Designing a nanobody against a Shinella DUF982 protein

The target is a DUF982 domain-containing protein from Shinella, possibly a single domain of it: MPTTHWNRKLGILLPGALRPRFIEDIGNAMYVLAELWPVTYGKAYQRALAFCARALEGRGSAVRARLAFIAAAREARVQIVS

The starting nanobody, numbered sequentially along its chain, is: EVQLVESGGGLVQPGGSLRLSCAASGYTSSSKLRGWYRQAPGKGREFVAAITYSGITTYADSVKGRFTISRDNSKNTVYLQMNSLRAEDTAVYYCAAIDFSGGIKFYWGQGTQVTVSS

In silico complex, binder last:
Amino acid sequence: MPTTHWNRKLGILLPGALRPRFIEDIGNAMYVLAELWPVTYGKAYQRALAFCARALEGRGSAVRARLAFIAAAREARVQIVS
Amino acid sequence: EVQLVESGGGLVQPGGSLRLSCAASGYTSSSKLRGWYRQAPGKGREFVAAITYSGITTYADSVKGRFTISRDNSKNTVYLQMNSLRAEDTAVYYCAAIDFSGGIKFYWGQGTQVTVSS
Repeated sequence: MPTTHWNRKLGILLPGALRPRFIEDIGNAMYVLAELWPVTYGKAYQRALAFCARALEGRGSAVRARLAFIAAAREARVQIVS
Repeated sequence: EVQLVESGGGLVQPGGSLRLSCAASGYTSSSKLRGWYRQAPGKGREFVAAITYSGITTYADSVKGRFTISRDNSKNTVYLQMNSLRAEDTAVYYCAAIDFSGGIKFYWGQGTQVTVSS
């Protein structure tokens, strides 16, 4: 059973947020990308979605999904705080 | 179009059990992931559990071993069996359908309140 949990929480500060949101699993990462992200485009954004979906379908790597999420945050200029 | 209707919420004592149901209607893709999210007062919505069409399940660490997600594809319905409930499980529980076919699209139910209190 592939893991969908991140051993280390990832903190991000979404535009307009007063406090960081801490993400420790793929389900929360997907929710953030789909519902709260400041853009709906970009190569890193699309890769992050694909890796998260693959992980939730039991065919992916949580580590790769986390790295893809970090790249999407950098692309969209979403601040990483941890 | 796609509609999700939750049921089964309520008031329960710590250590108790509840079973949530989520019936879906309208057009759905076989690639849709179904799941449960929850939102406590003053907090953001957070992941609880998900299940693929083929039955692969994923849980948040905070509910692993206590909650079980299942689905009945013939009824287009997903369930969340919640055992060993704690006060920190108190939240509005939202059923979700997640469509990957053209990007990512979340479809949400109206929410059902679960209150765990002595």

Nothing here has been measured in the laboratory; all structures and binding effects are computational predictions.

We begin with F106W. In CDR3 of the nanobody, Phe106 lies against a helical stretch of the target, touching Met30, Tyr31, Ala34 and Glu35. The mutation is predicted to impair binding severely. Tryptophan keeps most of those neighbours but loses Glu35, while the binder's Ile98 parts from target Met30 and its Thr58 from target Leu56. The larger ring probably cannot settle here without disturbing the packing elsewhere.

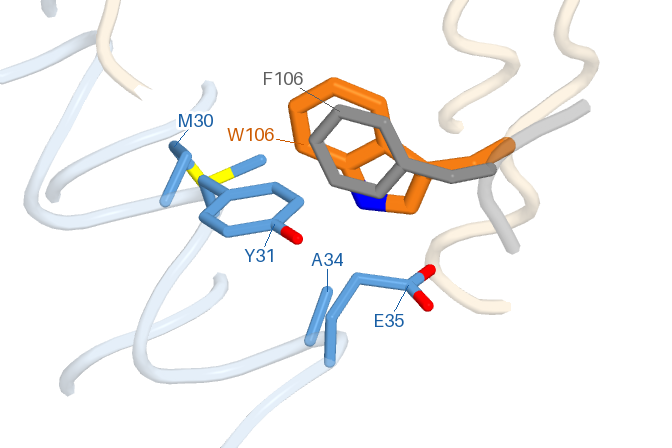
F106W with target Met30, Tyr31, Ala34 and Glu35, showing the old side chain in gray, the new one in orange and target residues in blue. Only one of the repeated predictions is pictured each time, with dashes for its possible hydrogen bonds; a bond that most other predictions lack is treated as absent in the text.

Next is T57Q, in CDR2, where the binder's Thr57 makes no consistent contact with the target. This design scores about level with the parent, the best design so far, and we do not keep it. Glutamine only grazes target Met1, so the position seems too peripheral for this exchange to matter.

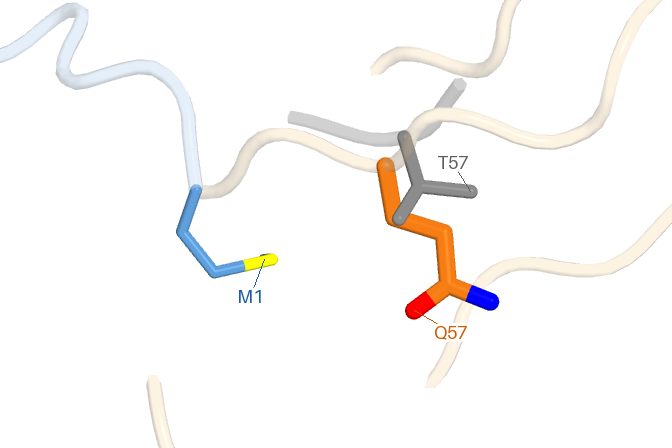
T57Q beside target Met1.

I104N changes a CDR3 isoleucine that rests on the target's Met30, Ala34 and Leu49. The design scores below the parent. Asparagine holds on to Leu49 alone; the binder's Ile98 also leaves Met30, and its Arg45 loses a backbone hydrogen bond to target Arg21. A polar amide is likely a poor match for this hydrophobic patch, which offers little to replace the water it must shed.

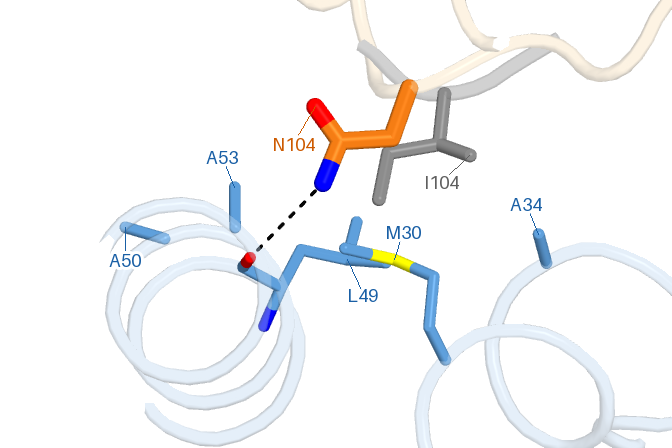
I104N among target Met30, Ala34, Leu49, Ala50 and Ala53.

With F100Y, we add a hydroxyl to a CDR3 ring that touches target Met30, Ala53 and Glu57. The mutation is predicted to be tolerated, with no clear gain, and the parent stays. Tyrosine forms a hydrogen bond to Glu57, which the binder's Ile56 now touches too. However, binder positions 98 and 100 both lose Met30, and Phe106 loses target Glu35. The gains and losses may simply cancel.

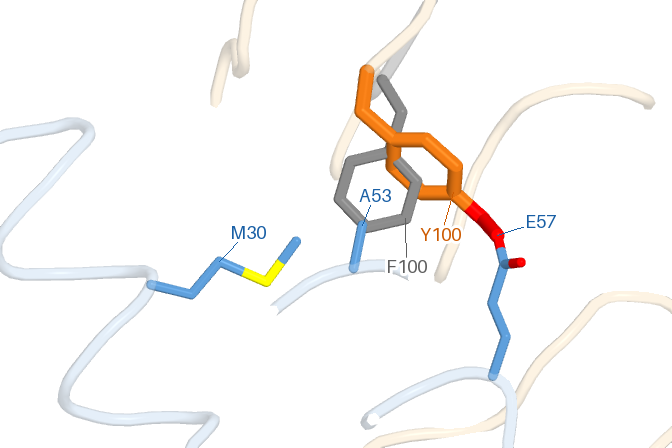
F100Y with target Met30, Ala53 and Glu57.

F106Y makes the same chemical change at the binder's Phe106, the ring lying on target Met30, Tyr31, Ala34 and Glu35. Here it is predicted to be highly damaging. The complex cannot be modelled reliably, so we have no new contacts to inspect. Perhaps the site has no room for a hydroxyl, or no suitable partner for it.

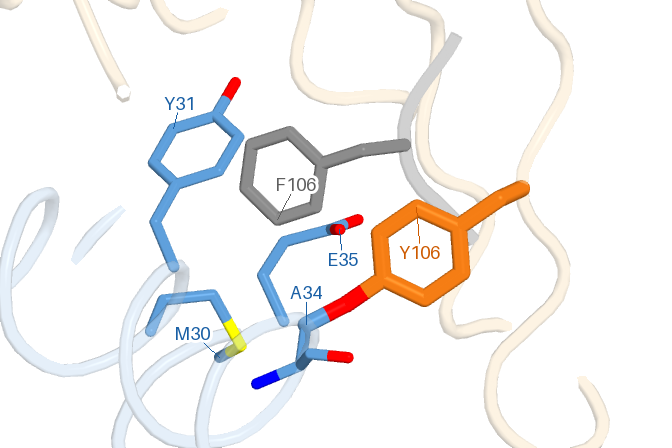
F106Y with target Met30, Tyr31, Ala34 and Glu35.

Now consider I56R+F106V. The binder's Ile56, in CDR2, touches Gly58 in a target loop, and its Phe106 covers the helical patch around Met30 and Tyr31. The pair scores far below the parent, and no dependable binding arrangement emerges. Given the other substitutions at 106, losing the ring is a reasonable suspect, but we cannot separate its effect from that of the arginine.

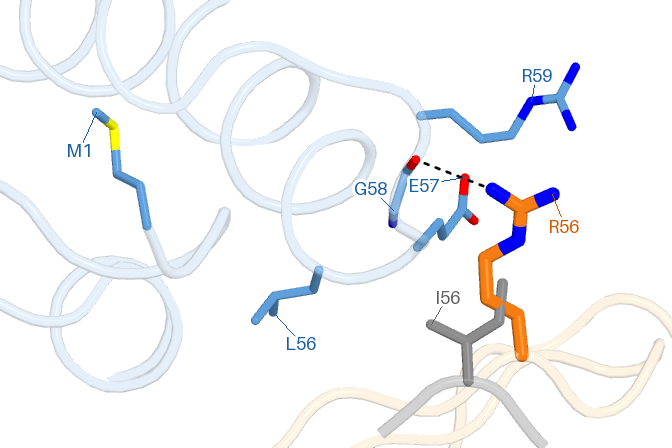
I56R with target Met1, Leu56, Glu57, Gly58 and Arg59.

F106G removes the side chain through which the binder's Phe106 meets target Met30, Tyr31, Ala34 and Glu35. The prediction is a sharp impairment of binding, again without a trustworthy model of the complex. Glycine presumably leaves the patch uncovered and makes CDR3 more flexible. With larger, more polar and smaller replacements all faring badly, the site appears closely matched to phenylalanine.

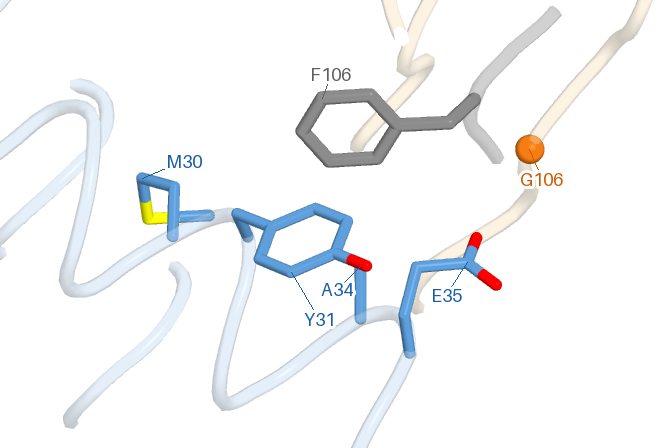
F106G with target Met30, Tyr31, Ala34 and Glu35.

In T58G, the side chain removed is a CDR2 threonine that contacts the target's Thr4 and Leu56. This is predicted to impair binding. Glycine loses Leu56 and makes only glancing contact with Thr4, which suggests that the binder needs some bulk here to span these two parts of the target.

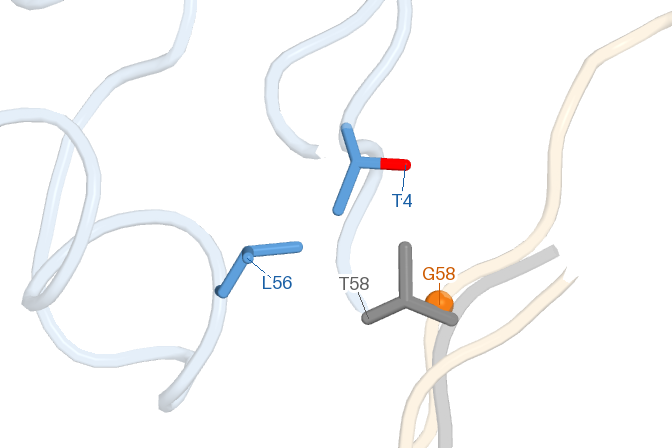
T58G with target Thr4 and Leu56.

F100K puts a positive charge in place of the binder's Phe100, whose ring touches target Met30, Ala53 and Glu57. The mutation is predicted to improve binding, and this design becomes the parent. Lysine gives up Met30 and Ala53 but lies along Glu57 and forms a salt bridge with it, despite the like charge of target Arg59 nearby.

The interface also shifts. The binder's Leu33 reaches target Glu57, its Phe47 trades target Asn28 for Leu56 as a packing partner, and its Thr58 gains a hydrogen bond to the backbone of that leucine. Its Arg45 loses the bond to target Arg21. The salt bridge may help, but so may exchanging a rigid ring for a more adaptable chain.

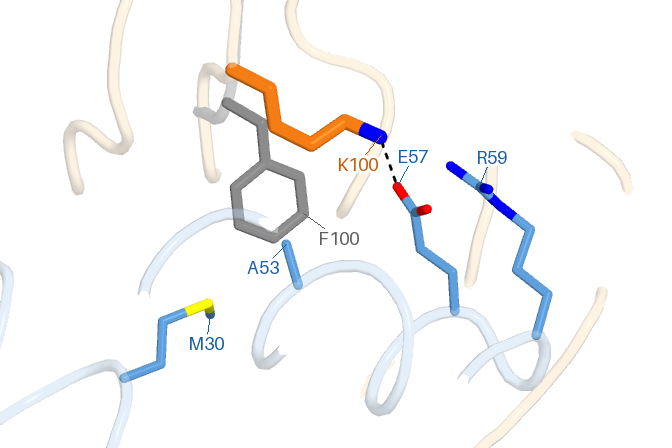
F100K with target Met30, Ala53, Glu57 and Arg59.

From this parent we try I98T+I104M, both in CDR3. Ile98 touches target Met30, while Ile104 at this stage touches Met30 and Leu49. Together the mutations are predicted to be severely damaging. Methionine retains the partners of Ile104, but threonine scarcely reaches Met30. The binder's Tyr37 also stops packing against target Gly27, and its Tyr59 loses a backbone hydrogen bond to target Thr4. Poorer hydrophobic cover of Met30 could be responsible, although neither mutation is tested alone.

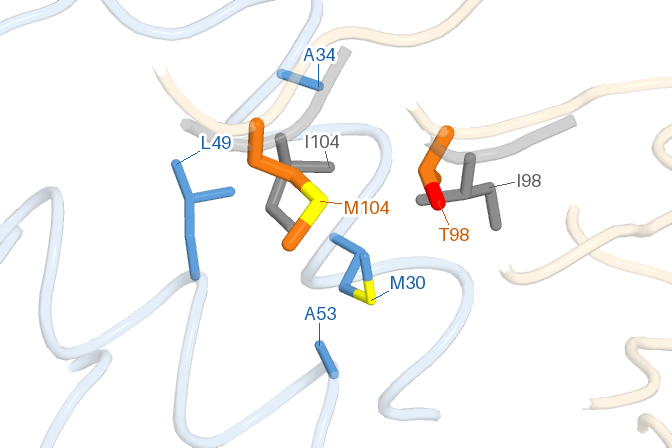
I98T+I104M with target Met30, Ala34, Leu49 and Ala53.

I56L rearranges the branching of the binder's Ile56, which in this parent only brushes target Glu57 and Gly58. The design scores below the parent and is set aside. Leucine does settle against Glu57, but the binder's Leu33 loses that residue, its Phe47 leaves target Leu56, and its Thr58 no longer hydrogen-bonds to that leucine's backbone. One local gain seems to come at the expense of the surrounding fit.

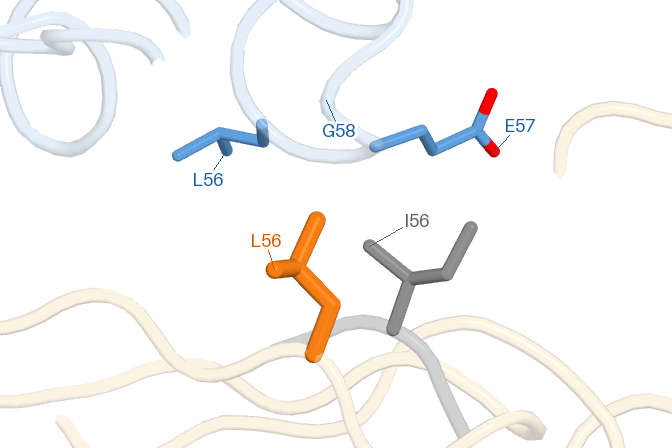
I56L with target Leu56, Glu57 and Gly58.

I56L+T58H combines that mutation with a second in CDR2. In the parent, Ile56 lightly touches target Glu57 and Gly58, and Thr58 rests on target Leu56 and hydrogen-bonds to its backbone. The combination is predicted to be advantageous, and we carry both mutations forward.

The new leucine again meets Glu57, while histidine keeps both interactions with target Leu56 and also reaches Thr4. Elsewhere, the binder's Arg45 recovers its bond to target Arg21, Phe47 returns to target Asn28, and Ile104 returns to target Ala34. Contacts lost include those of the binder's Leu33 with Glu57 and its Phe47 with Asp25 and Leu56. Since I56L alone scores below the same parent, adding histidine is what turns the result around, perhaps because its ring fills the space between target Thr4 and Leu56. We do not know how it would fare without the leucine.

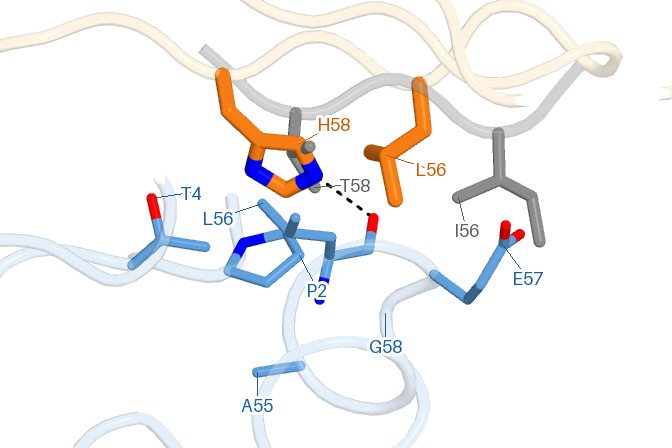
I56L+T58H with target Pro2, Thr4, Ala55, Leu56, Glu57 and Gly58.

L56P replaces the binder's newly acquired Leu56, which leans on target Glu57. Binding is predicted to be greatly impaired. Proline makes no lasting contact with the target, and because it restricts the backbone and lacks an amide hydrogen, it may also distort CDR2 close to His58.

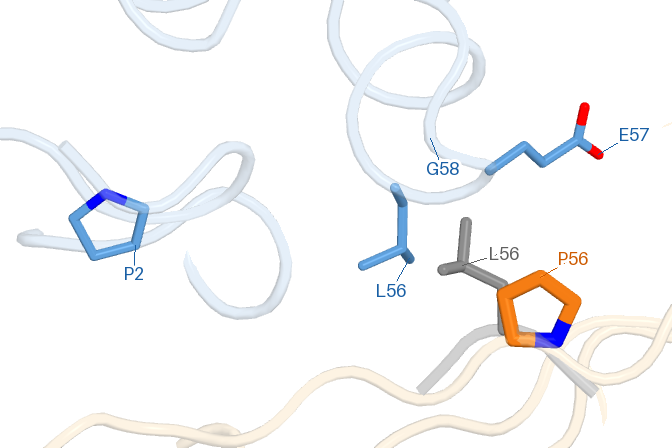
L56P with target Pro2, Leu56, Glu57 and Gly58.

In L33W+F106H, we alter two binder residues that share target Met30: Leu33 in CDR1, and Phe106, which also touches Tyr31, Ala34 and Glu35. This design scores far below the parent, and its placement on the target is too uncertain to interpret. Tryptophan might crowd the interface, and histidine is smaller and more polar than phenylalanine, but either or both could be the cause.

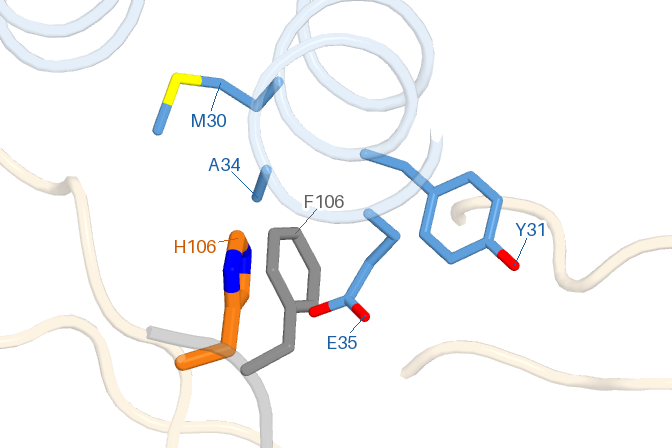
F106H with target Met30, Tyr31, Ala34 and Glu35.

H58N exchanges a ring for an amide at the binder's His58, which touches target Thr4 and Leu56 and hydrogen-bonds to the latter's backbone. The mutation is predicted to be very damaging. Yet asparagine preserves all those interactions and adds a hydrogen bond to Thr4, so the contacts do not explain the result. The ring's size or shape may matter in a way they do not capture.

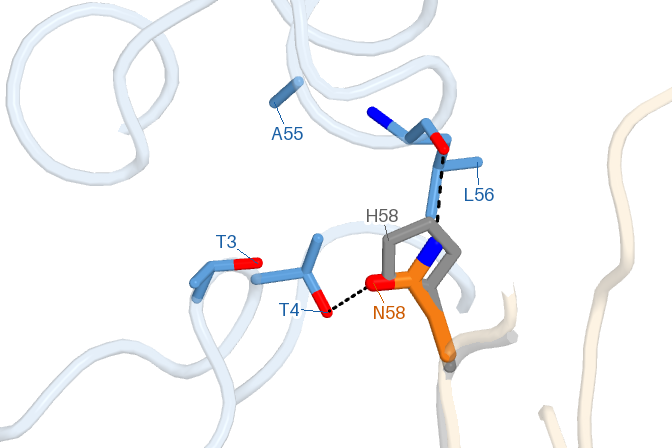
H58N with target Thr3, Thr4, Ala55 and Leu56.

K100L removes the charge from the binder's Lys100, which lies along target Glu57 and forms a salt bridge with it. The design scores above the parent, so we keep the mutation. Leucine packs against both Ala53 and Glu57, while the binder's Leu56 loses its contact with Glu57. The salt bridge is evidently dispensable in this model. Across the variants at 100, a plausible reading is that a non-aromatic chain fits better than a ring, and that leucine covers this surface without the cost of stripping water from a charge.

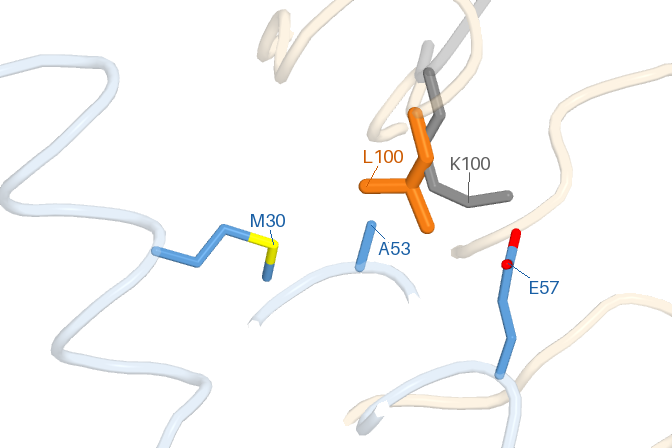
K100L with target Ala53 and Glu57, and Met30 also drawn.

That gives us the best design overall, which carries I56L+T58H+F100L relative to the start, scores far above it, and has a confidently predicted interface.

Its sequence is: EVQLVESGGGLVQPGGSLRLSCAASGYTSSSKLRGWYRQAPGKGREFVAAITYSGLTHYADSVKGRFTISRDNSKNTVYLQMNSLRAEDTAVYYCAAIDLSGGIKFYWGQGTQVTVSS

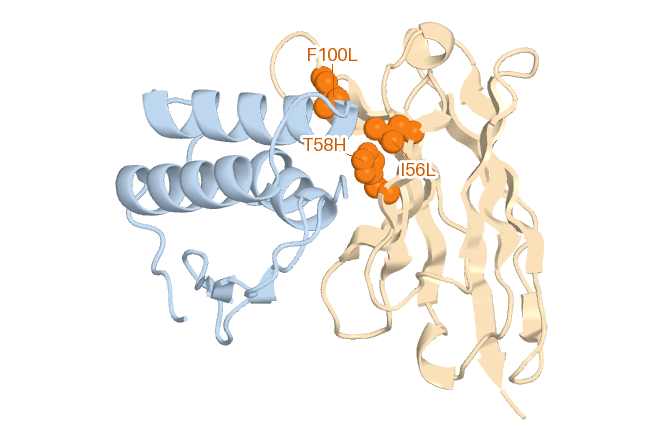
The final complex, with the target in pale blue, the binder in pale orange and the side chains that differ from the start as orange spheres.

So what does this target want from a binder? The predictions favor hydrophobic CDR3 side chains over its helical surface: phenylalanine at 106 against target Met30, Tyr31, Ala34 and Glu35, isoleucine at 104 against Met30, Ala34 and Leu49, and leucine at 100 against Ala53 and Glu57. Binder Ile98 and Leu33 add cover on Met30, though they are changed only alongside other mutations. In CDR2, the predictions favor histidine at 58, spanning target Thr4 and Leu56, in a design that also has leucine at 56.

The framework supplies the rest of the modelled interface and is never varied. Its Tyr37, Arg45 and Trp108 gather around target Tyr31, Phe47 lies on Asp25, Gly27 and Asn28, and Asp61 meets His5, with hydrogen bonds involving the backbone at target Arg21, Gly27 and Asn28.

The predictions argue against replacing the binder's Phe106, even with another aromatic residue, and against asparagine at 104, glycine or asparagine at 58, and proline at 56. In these designs, they favor a close fit over an extra hydrogen bond or salt bridge.